Design review: a minibinder for a Betaproteobacteria ATPase with chaperone activity

Target sequence, possibly one domain of the protein: MSESQSMPVPGSFLALYEHARHGPRVPMREIIERHEFCEDLAGMMREPARALLHEMGITESDVLERCHRGLLDPGSGLSRAEADWVVRRLAELLA

Starting binder, 86 residues: DKEEVIEMIEELIEEVDELPDSNKEEIKRILEKVIEKLEGVDPEEEIDADFIFDVMDLIIKILTKIFPKKLRKKLKKIFDEVAKLA

Structure prediction before any mutation:
């Protein structure tokens, strides 16, 4: 497994749910499911983004900005916090 | 190749149709739009950046409606193959 923990949720994703003083406001099961979804989304965008970057000479900042705009589209079903996280994760996957 | 990708999309459309999800018609419409884009690419013409950006927009719209992990994997395989056409 690329990450050593069982189904781990990184601290960066847990931070999106920081409203709870004694833990997340949302059930941990939901946080795990949302993280898996956001990770899958970033992973699915990786190869098209690599093609833009390496085959078509689009800058990384332009690729990420365009992706971010699409993720923020009201029909996407992502919160702004989730969209921000997906873009950051995509940037990590492109490095 | 483009024809193989279209066949993969058509298979996914059949699987989406089996879902009890109320969104399946919209998902099918979006997948059919991907086929239309692929069919519109001249075999001798290069795929441009606008095409890839459009595909990424469609990925986002579809994925937010497809929850089964098995279908996400099939969708990823399709779009990995689309990226290879570039």
């Amino acid at each position: 497994m690329s990450e050593s923990q069982s189904m781990p949720v990184p601290g960066s994703f847990l931070a999106l749910y920081e409203h709870a003083r004694h833990g997340p406001r949302v059930p941990m099961r939901e946080i795990i499911e949302r993280h898996e979804f956001c990770e899958d989304l970033a992973g699915m965008m990786r190869e098209p983004a690599r093609a833009l970057l390496h085959e078509m000479g689009i800058t990384e900042s332009d690729v990420l900005e365009r992706c971010h705009r699409g993720l923020l589209d009201p029909g996407s079903g992502l919160s702004r916090a989730e969209a921000d996280w997906v873009v950051r994760r995509l940037a990590e996957l492109l490095a | 190749d483009k024809e193989e990708v279209i066949e993969m999309i058509e298979e996914l459309i059949e699987e989406v149709d089996e879902l009890p999800d109320s969104n399946k018609e919209e998902i099918k419409r979006i997948l059919e739009k991907v086929i239309e884009k692929l069919e519109g690419v001249d075999p001798e013409e290069e795929i441009d950046a606008d095409f890839i950006f459009d595909v990424m927009d469609l990925i986002i719209k579809i994925l937010t409606k497809i929850f089964p992990k098995k279908l996400r994997k099939k969708l990823k395989k399709i779009f990995d193959e689309v990226a290879k056409l570039a």

The site is mostly helical. The target presents a hydrophobic surface that includes Phe37, Leu41, Met44, Met45, Pro48 and Leu52, bordered by charged Glu36, Asp40, Glu47 and Arg66. The starting binder lays helix 3 along this surface, while helix 4 meets target Met44 and the acidic edge. All structures are computed, and every verdict on binding comes from a prediction, not a measurement.

Candidate 1. It would seem that p.Asp48Thr leaves predicted affinity where it was. This binder loop position only grazes target Met56 with either side chain. Neighboring binder Ile47 gains contact with that methionine to no evident benefit, and the edit is not kept.

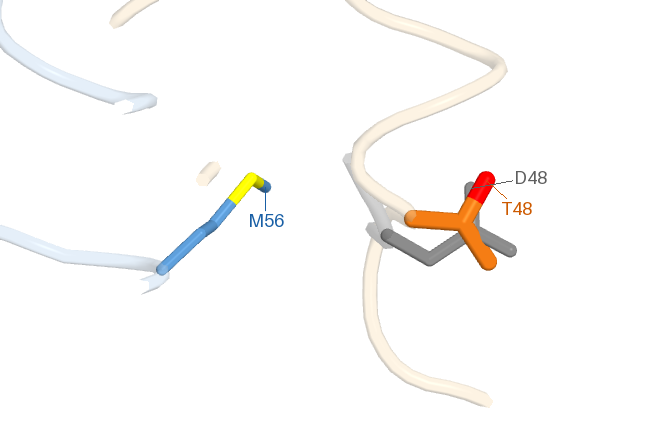
Binder edit p.Asp48Thr beside target Met56, with the old side chain gray, the new one orange and target residues blue. Only one of the repeated predictions is pictured each time, with dashes for its possible hydrogen bonds; the discussion ignores those that don't recur across predictions.

Candidate 2. The edit p.Leu63Ile does not appreciably move predicted binding. In helix 3, isoleucine rests against target Phe37, Leu41 and Met44 just as leucine does. Moving the branch point apparently offers this patch nothing new, so leucine stays.

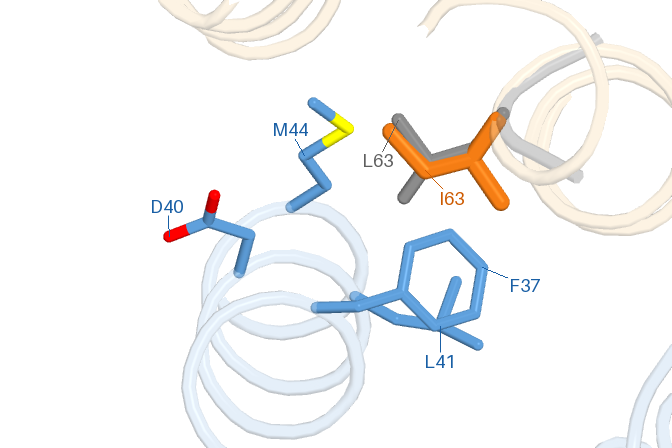
Binder edit p.Leu63Ile with target Phe37, Asp40, Leu41 and Met44.

Candidate 3. Introduced into the best design so far, p.Phe79Lys produces a large loss in predicted binding. Binder Phe79, in helix 4, lies against target Met44, whereas the lysine variant yields no reliable bound arrangement. There are thus no new contacts to interpret, but a charge in this hydrophobic setting may disturb the interface or the binder's own core. The edit is dropped.

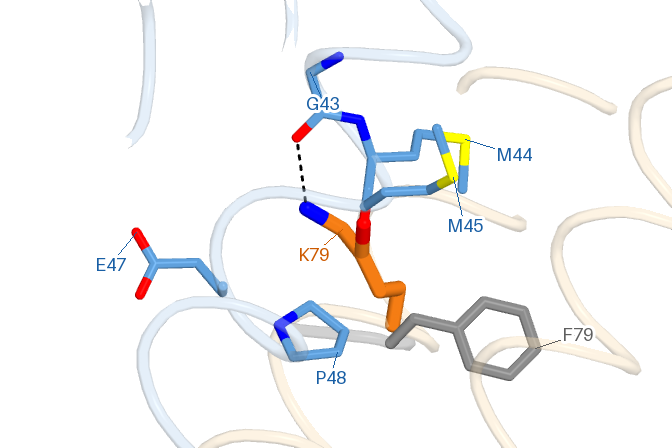
Binder edit p.Phe79Lys with target Gly43, Met44, Met45, Glu47 and Pro48.

Candidate 4. With p.Lys76Ile, binding is expected to decrease relative to the best design so far. Both side chains reach target Met44 from helix 4. Binder Phe79 gains target Pro48, but binder Ile52, Met56 and Leu75 lose contact with target Met56, Pro48 and Met44, respectively. The rigid, branched isoleucine may shift how the helices sit, and lysine is retained.

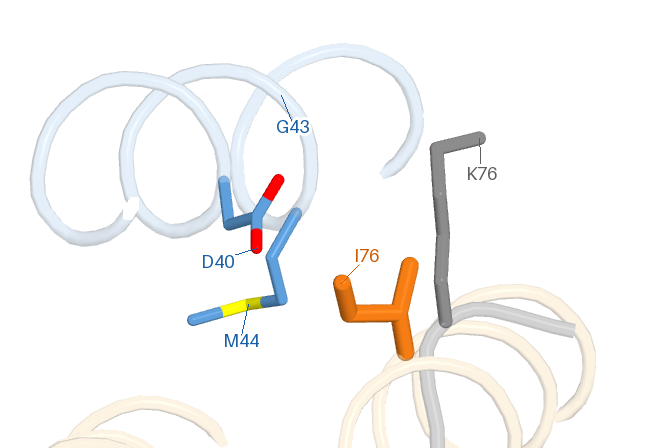
Binder edit p.Lys76Ile with target Asp40, Gly43 and Met44.

Candidate 5. It would seem that p.Leu63His raises predicted affinity. Histidine keeps leucine's packing against target Phe37 and Leu41, gives up Met44, and forms a hydrogen bond to the Phe37 backbone. Its ring can both pack and hydrogen-bond, which plausibly explains why it achieves what isoleucine does not. This becomes the best design so far.

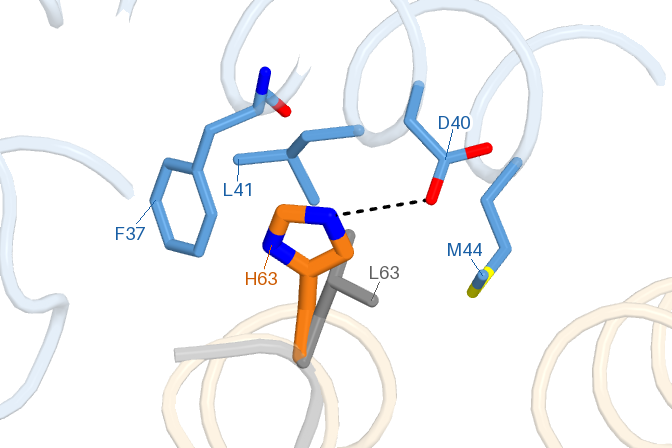
Binder edit p.Leu63His with target Phe37, Asp40, Leu41 and Met44.

Candidate 6. The edit p.Ile60Val makes little difference to modelled binding. The shorter helix 3 side chain still meets target Met45, Leu71 and Ser76 but no longer reaches Gly70. That contact appears dispensable, though with nothing gained, isoleucine stays.

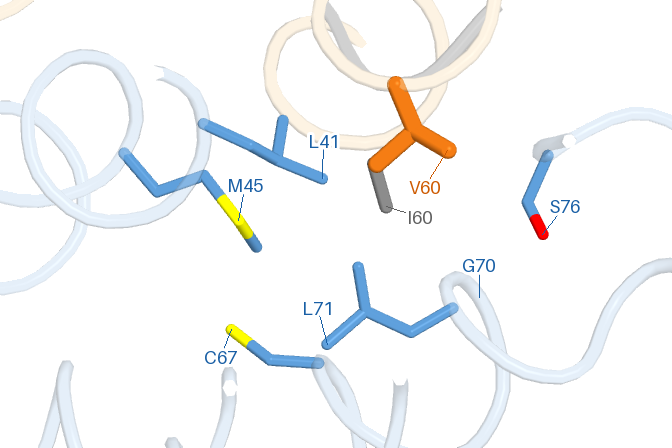
Binder edit p.Ile60Val with target Met45, Gly70, Leu71 and Ser76.

Candidate 7. Introduced into the design carrying His63, p.Lys76Ile produces a loss in predicted binding. Here binder Lys76 lies along target Gly43 and Met44, while isoleucine holds only Met44. Binder Met56 also loses target Ala49. Lysine's long, flexible chain may follow this surface better, and the edit is set aside.

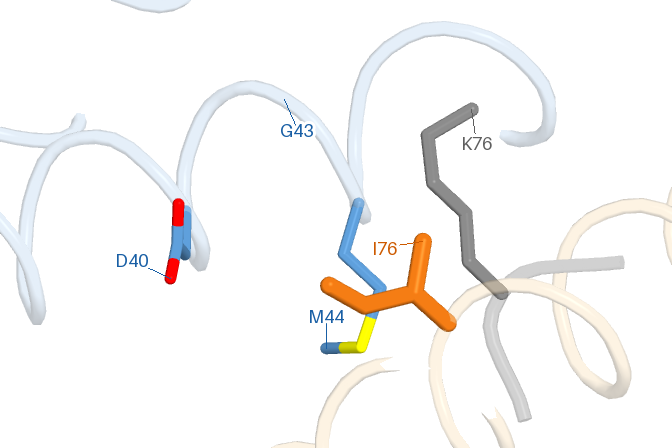
Binder edit p.Lys76Ile with target Asp40, Gly43 and Met44.

Candidate 8. With p.Lys76Leu, binding is expected to fall sharply. Leucine also keeps target Met44 and loses Gly43, so branching next to the backbone cannot be the whole problem. Both replacements sacrifice reach and a positive charge near the target's acidic edge, either of which may matter. The contacts do not explain why leucine costs so much more. Lysine stays.

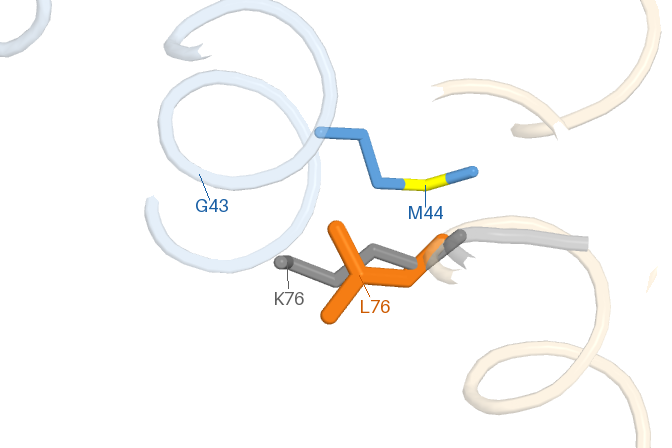
Binder edit p.Lys76Leu with target Gly43 and Met44.

Candidate 9. It would seem that p.Phe79Ile leaves predicted affinity about level. Binder Phe79 now only brushes target Met44 and Pro48. Isoleucine settles against Pro48, while binder Met56 loses target Ala49. Taken with the lysine result, this suggests that the position needs hydrophobic character more than an aromatic ring. The edit is not adopted.

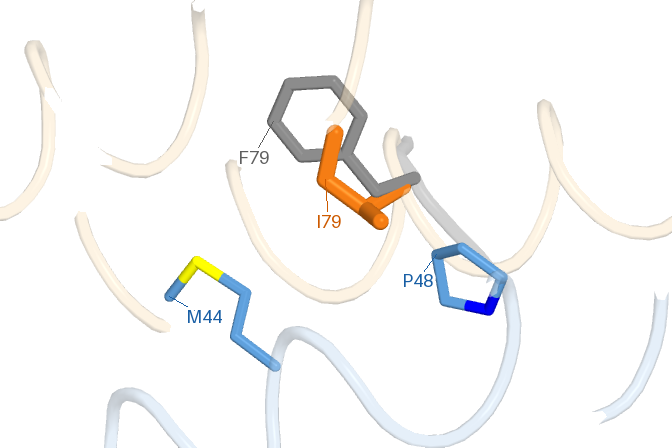
Binder edit p.Phe79Ile with target Met44 and Pro48.

Candidate 10. The edit p.Phe53Trp has no clear effect on predicted binding. The larger ring in helix 3 keeps target Leu52 and Arg66 and extends to Val63 and Cys67. There appears to be room for it, but the wider contact brings no advantage, and phenylalanine remains.

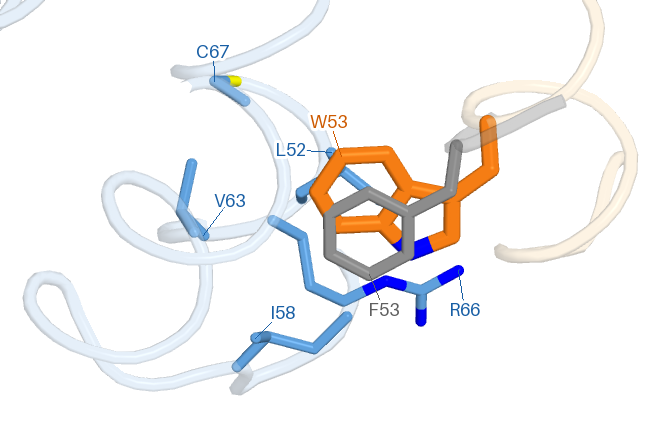
Binder edit p.Phe53Trp with target Leu52, Val63, Arg66 and Cys67.

Candidate 11. Introduced into the His63 design, p.Asp48Thr produces no net change in predicted binding. The loop residue still only skims target Met56. Binder Ile47 picks up that methionine and binder His63 picks up target Met44, but the edit earns no place.

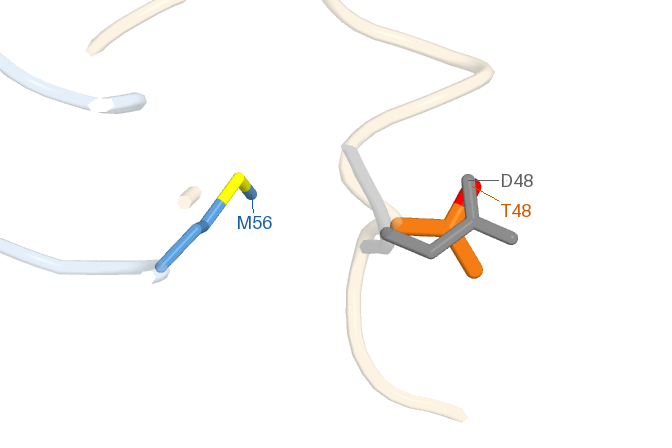
Binder edit p.Asp48Thr beside target Met56.

Candidate 12. With p.Thr64Ala, binding is expected to increase. In the starting design, binder Thr64 of helix 3 hydrogen-bonds to the backbone of target Ser76, but in the His63 design it merely rests against that residue. Alanine preserves the contact, and binder His63 gains target Met44. A smaller side chain that favors helices may seat helix 3 better and removes a hydroxyl with no target partner. The Met44 contact alone is an unlikely explanation, since it also appears in candidate 11. This is now the best design so far, carrying His63 and Ala64.

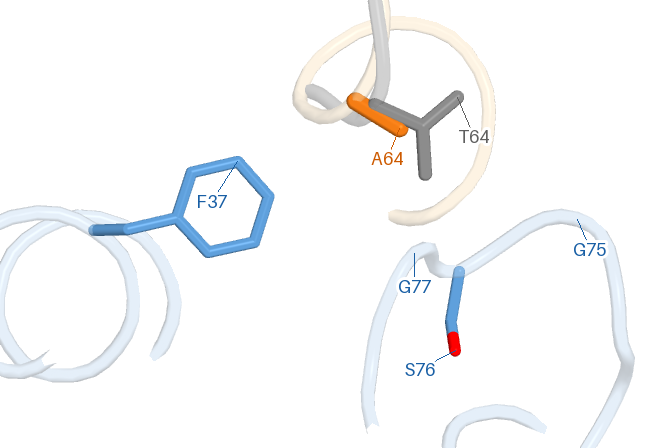
Binder edit p.Thr64Ala with target Phe37, Gly75, Ser76 and Gly77.

Candidate 13. It would seem that p.Lys65Arg leaves predicted affinity much as it was. Binder Lys65, in helix 3, has no persistent target contact, and arginine only grazes target Gly75. The salt bridge from binder Arg72 to target Asp40 disappears without evident cost. The edit is not kept.

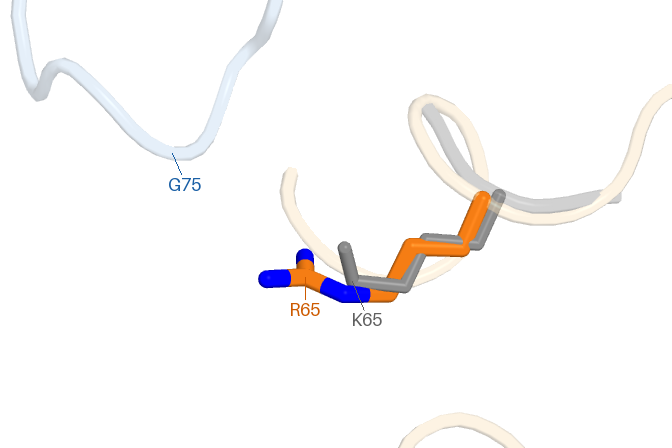
Binder edit p.Lys65Arg beside target Gly75.

Candidate 14. The edit p.Arg72Lys hardly moves modelled binding. This helix 4 position trades its salt bridge with target Asp40 for packing against Met44. Meanwhile, binder His63 contacts Asp40 and binder Lys69 pairs with target Glu36. The acidic edge seems to accept alternative arrangements, and arginine stays.

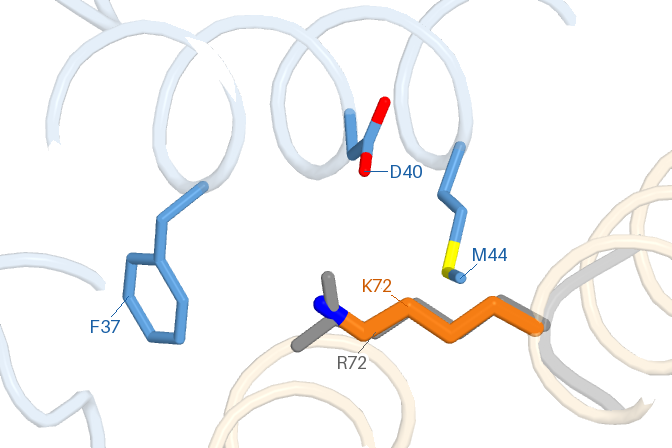
Binder edit p.Arg72Lys with target Phe37, Asp40 and Met44.

Candidate 15. Introduced into the design with His63 and Ala64, p.Asp48Thr produces no net change in predicted binding. Contact with target Met56 remains marginal, and binder Arg72 loses its salt bridge to target Asp40. The charge at this loop position appears unimportant, and the edit is left out.

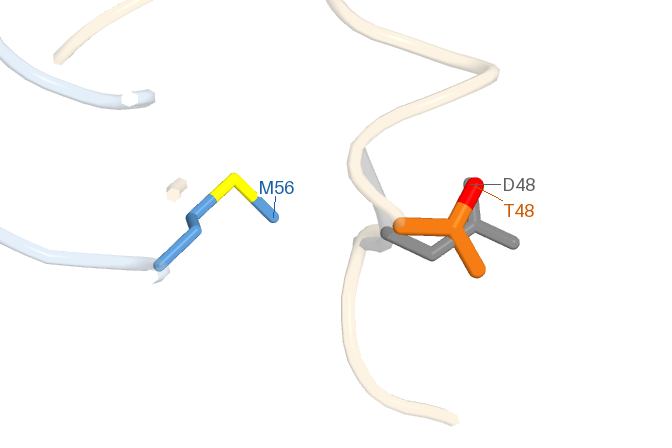
Binder edit p.Asp48Thr beside target Met56.

Candidate 16. With p.Ala83Gly, binding is expected to decrease. Binder Ala83, in helix 4, nestles against target Glu47 and Pro48, whereas glycine only brushes these and Ala51. Binder His63 also loses its hydrogen bond to target Phe37, and binder Arg72 its salt bridge to target Asp40. Removing the methyl group probably costs both packing and helix stability, so alanine stays.

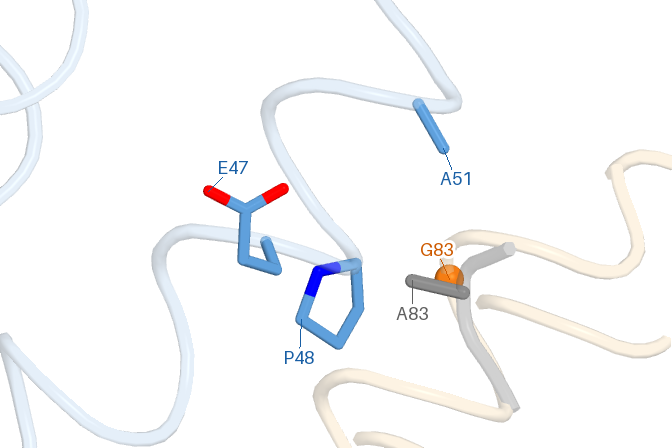
Binder edit p.Ala83Gly with target Glu47, Pro48 and Ala51.

Candidate 17. It would seem that p.Phe51Val lowers predicted affinity. Neither side chain at this helix 3 position makes lasting contact with the target, yet the hydrogen bond from binder His63 to target Phe37 is lost. The large ring may support the binder's fold and so help position helix 3. The edit is dropped.

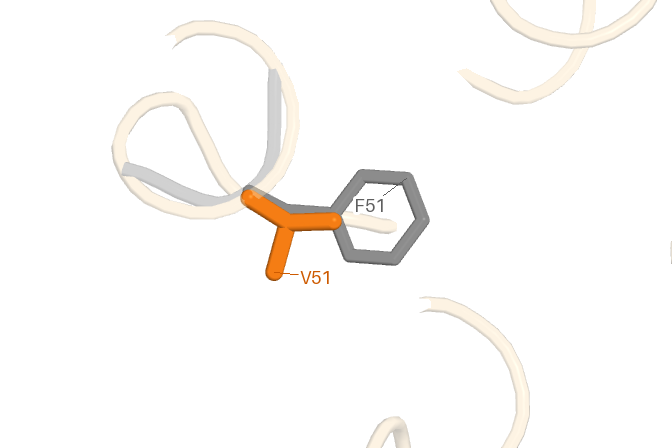
Binder edit p.Phe51Val, with no target residue close enough to draw.

Candidate 18. The edit p.Lys37Val impairs predicted binding. This binder position in helix 2 has no sustained target contact before or after. Binder Lys69 gains a salt bridge to target Glu36 while binder Arg72 loses its bridge to target Asp40, but the same exchange is harmless in candidate 14, so the contacts do not explain the result. Valine's weaker preference for helices may contribute. Lysine is retained.

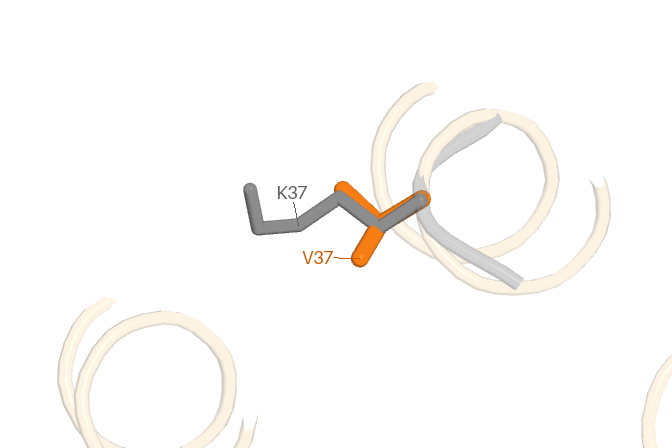
Binder edit p.Lys37Val, with no target residue close enough to draw.

The best design overall is candidate 12, which combines p.Leu63His and p.Thr64Ala. Its interface is confidently modelled, and it is predicted to bind far better than the starting binder.

Final sequence: DKEEVIEMIEELIEEVDELPDSNKEEIKRILEKVIEKLEGVDPEEEIDADFIFDVMDLIIKIHAKIFPKKLRKKLKKIFDEVAKLA

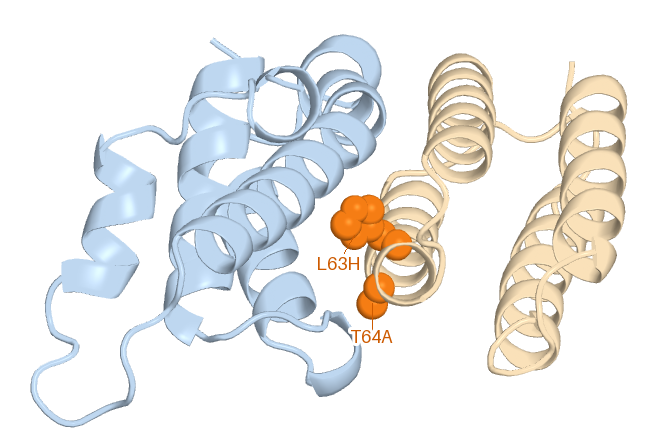
The whole final complex, with the target pale blue, the binder pale orange and the side chains changed by p.Leu63His and p.Thr64Ala as orange spheres.

For this target, the predictions favor a hydrophobic face on binder helix 3. Ala49, Ile52, Phe53, Met56, Ile59 and Ile60 cover the target from Ile58 and Leu52 across Pro48 to Met44, Met45 and Leu71, with binder Asp57 paired to target Arg66. Of these, only positions 53 and 60 are varied, and they tolerate tryptophan and valine, respectively. The gains come from histidine at binder position 63, which packs against target Phe37 and hydrogen-bonds to its backbone, and, with that histidine present, a small alanine at 64 against target Ser76.

On binder helix 4, the predictions favor lysine at 76 beside target Met44, a hydrophobic residue at 79, and alanine at 83 against target Glu47 and Pro48. Binder Leu75 and Asp80 add contacts but are untested. Position 72 accepts arginine or lysine, and the edits at 48 and 65 make little difference. The changes to avoid are isoleucine or leucine at 76, lysine at 79, glycine at 83, and valine at 37 or 51, where binder residues appear to matter without directly engaging the target.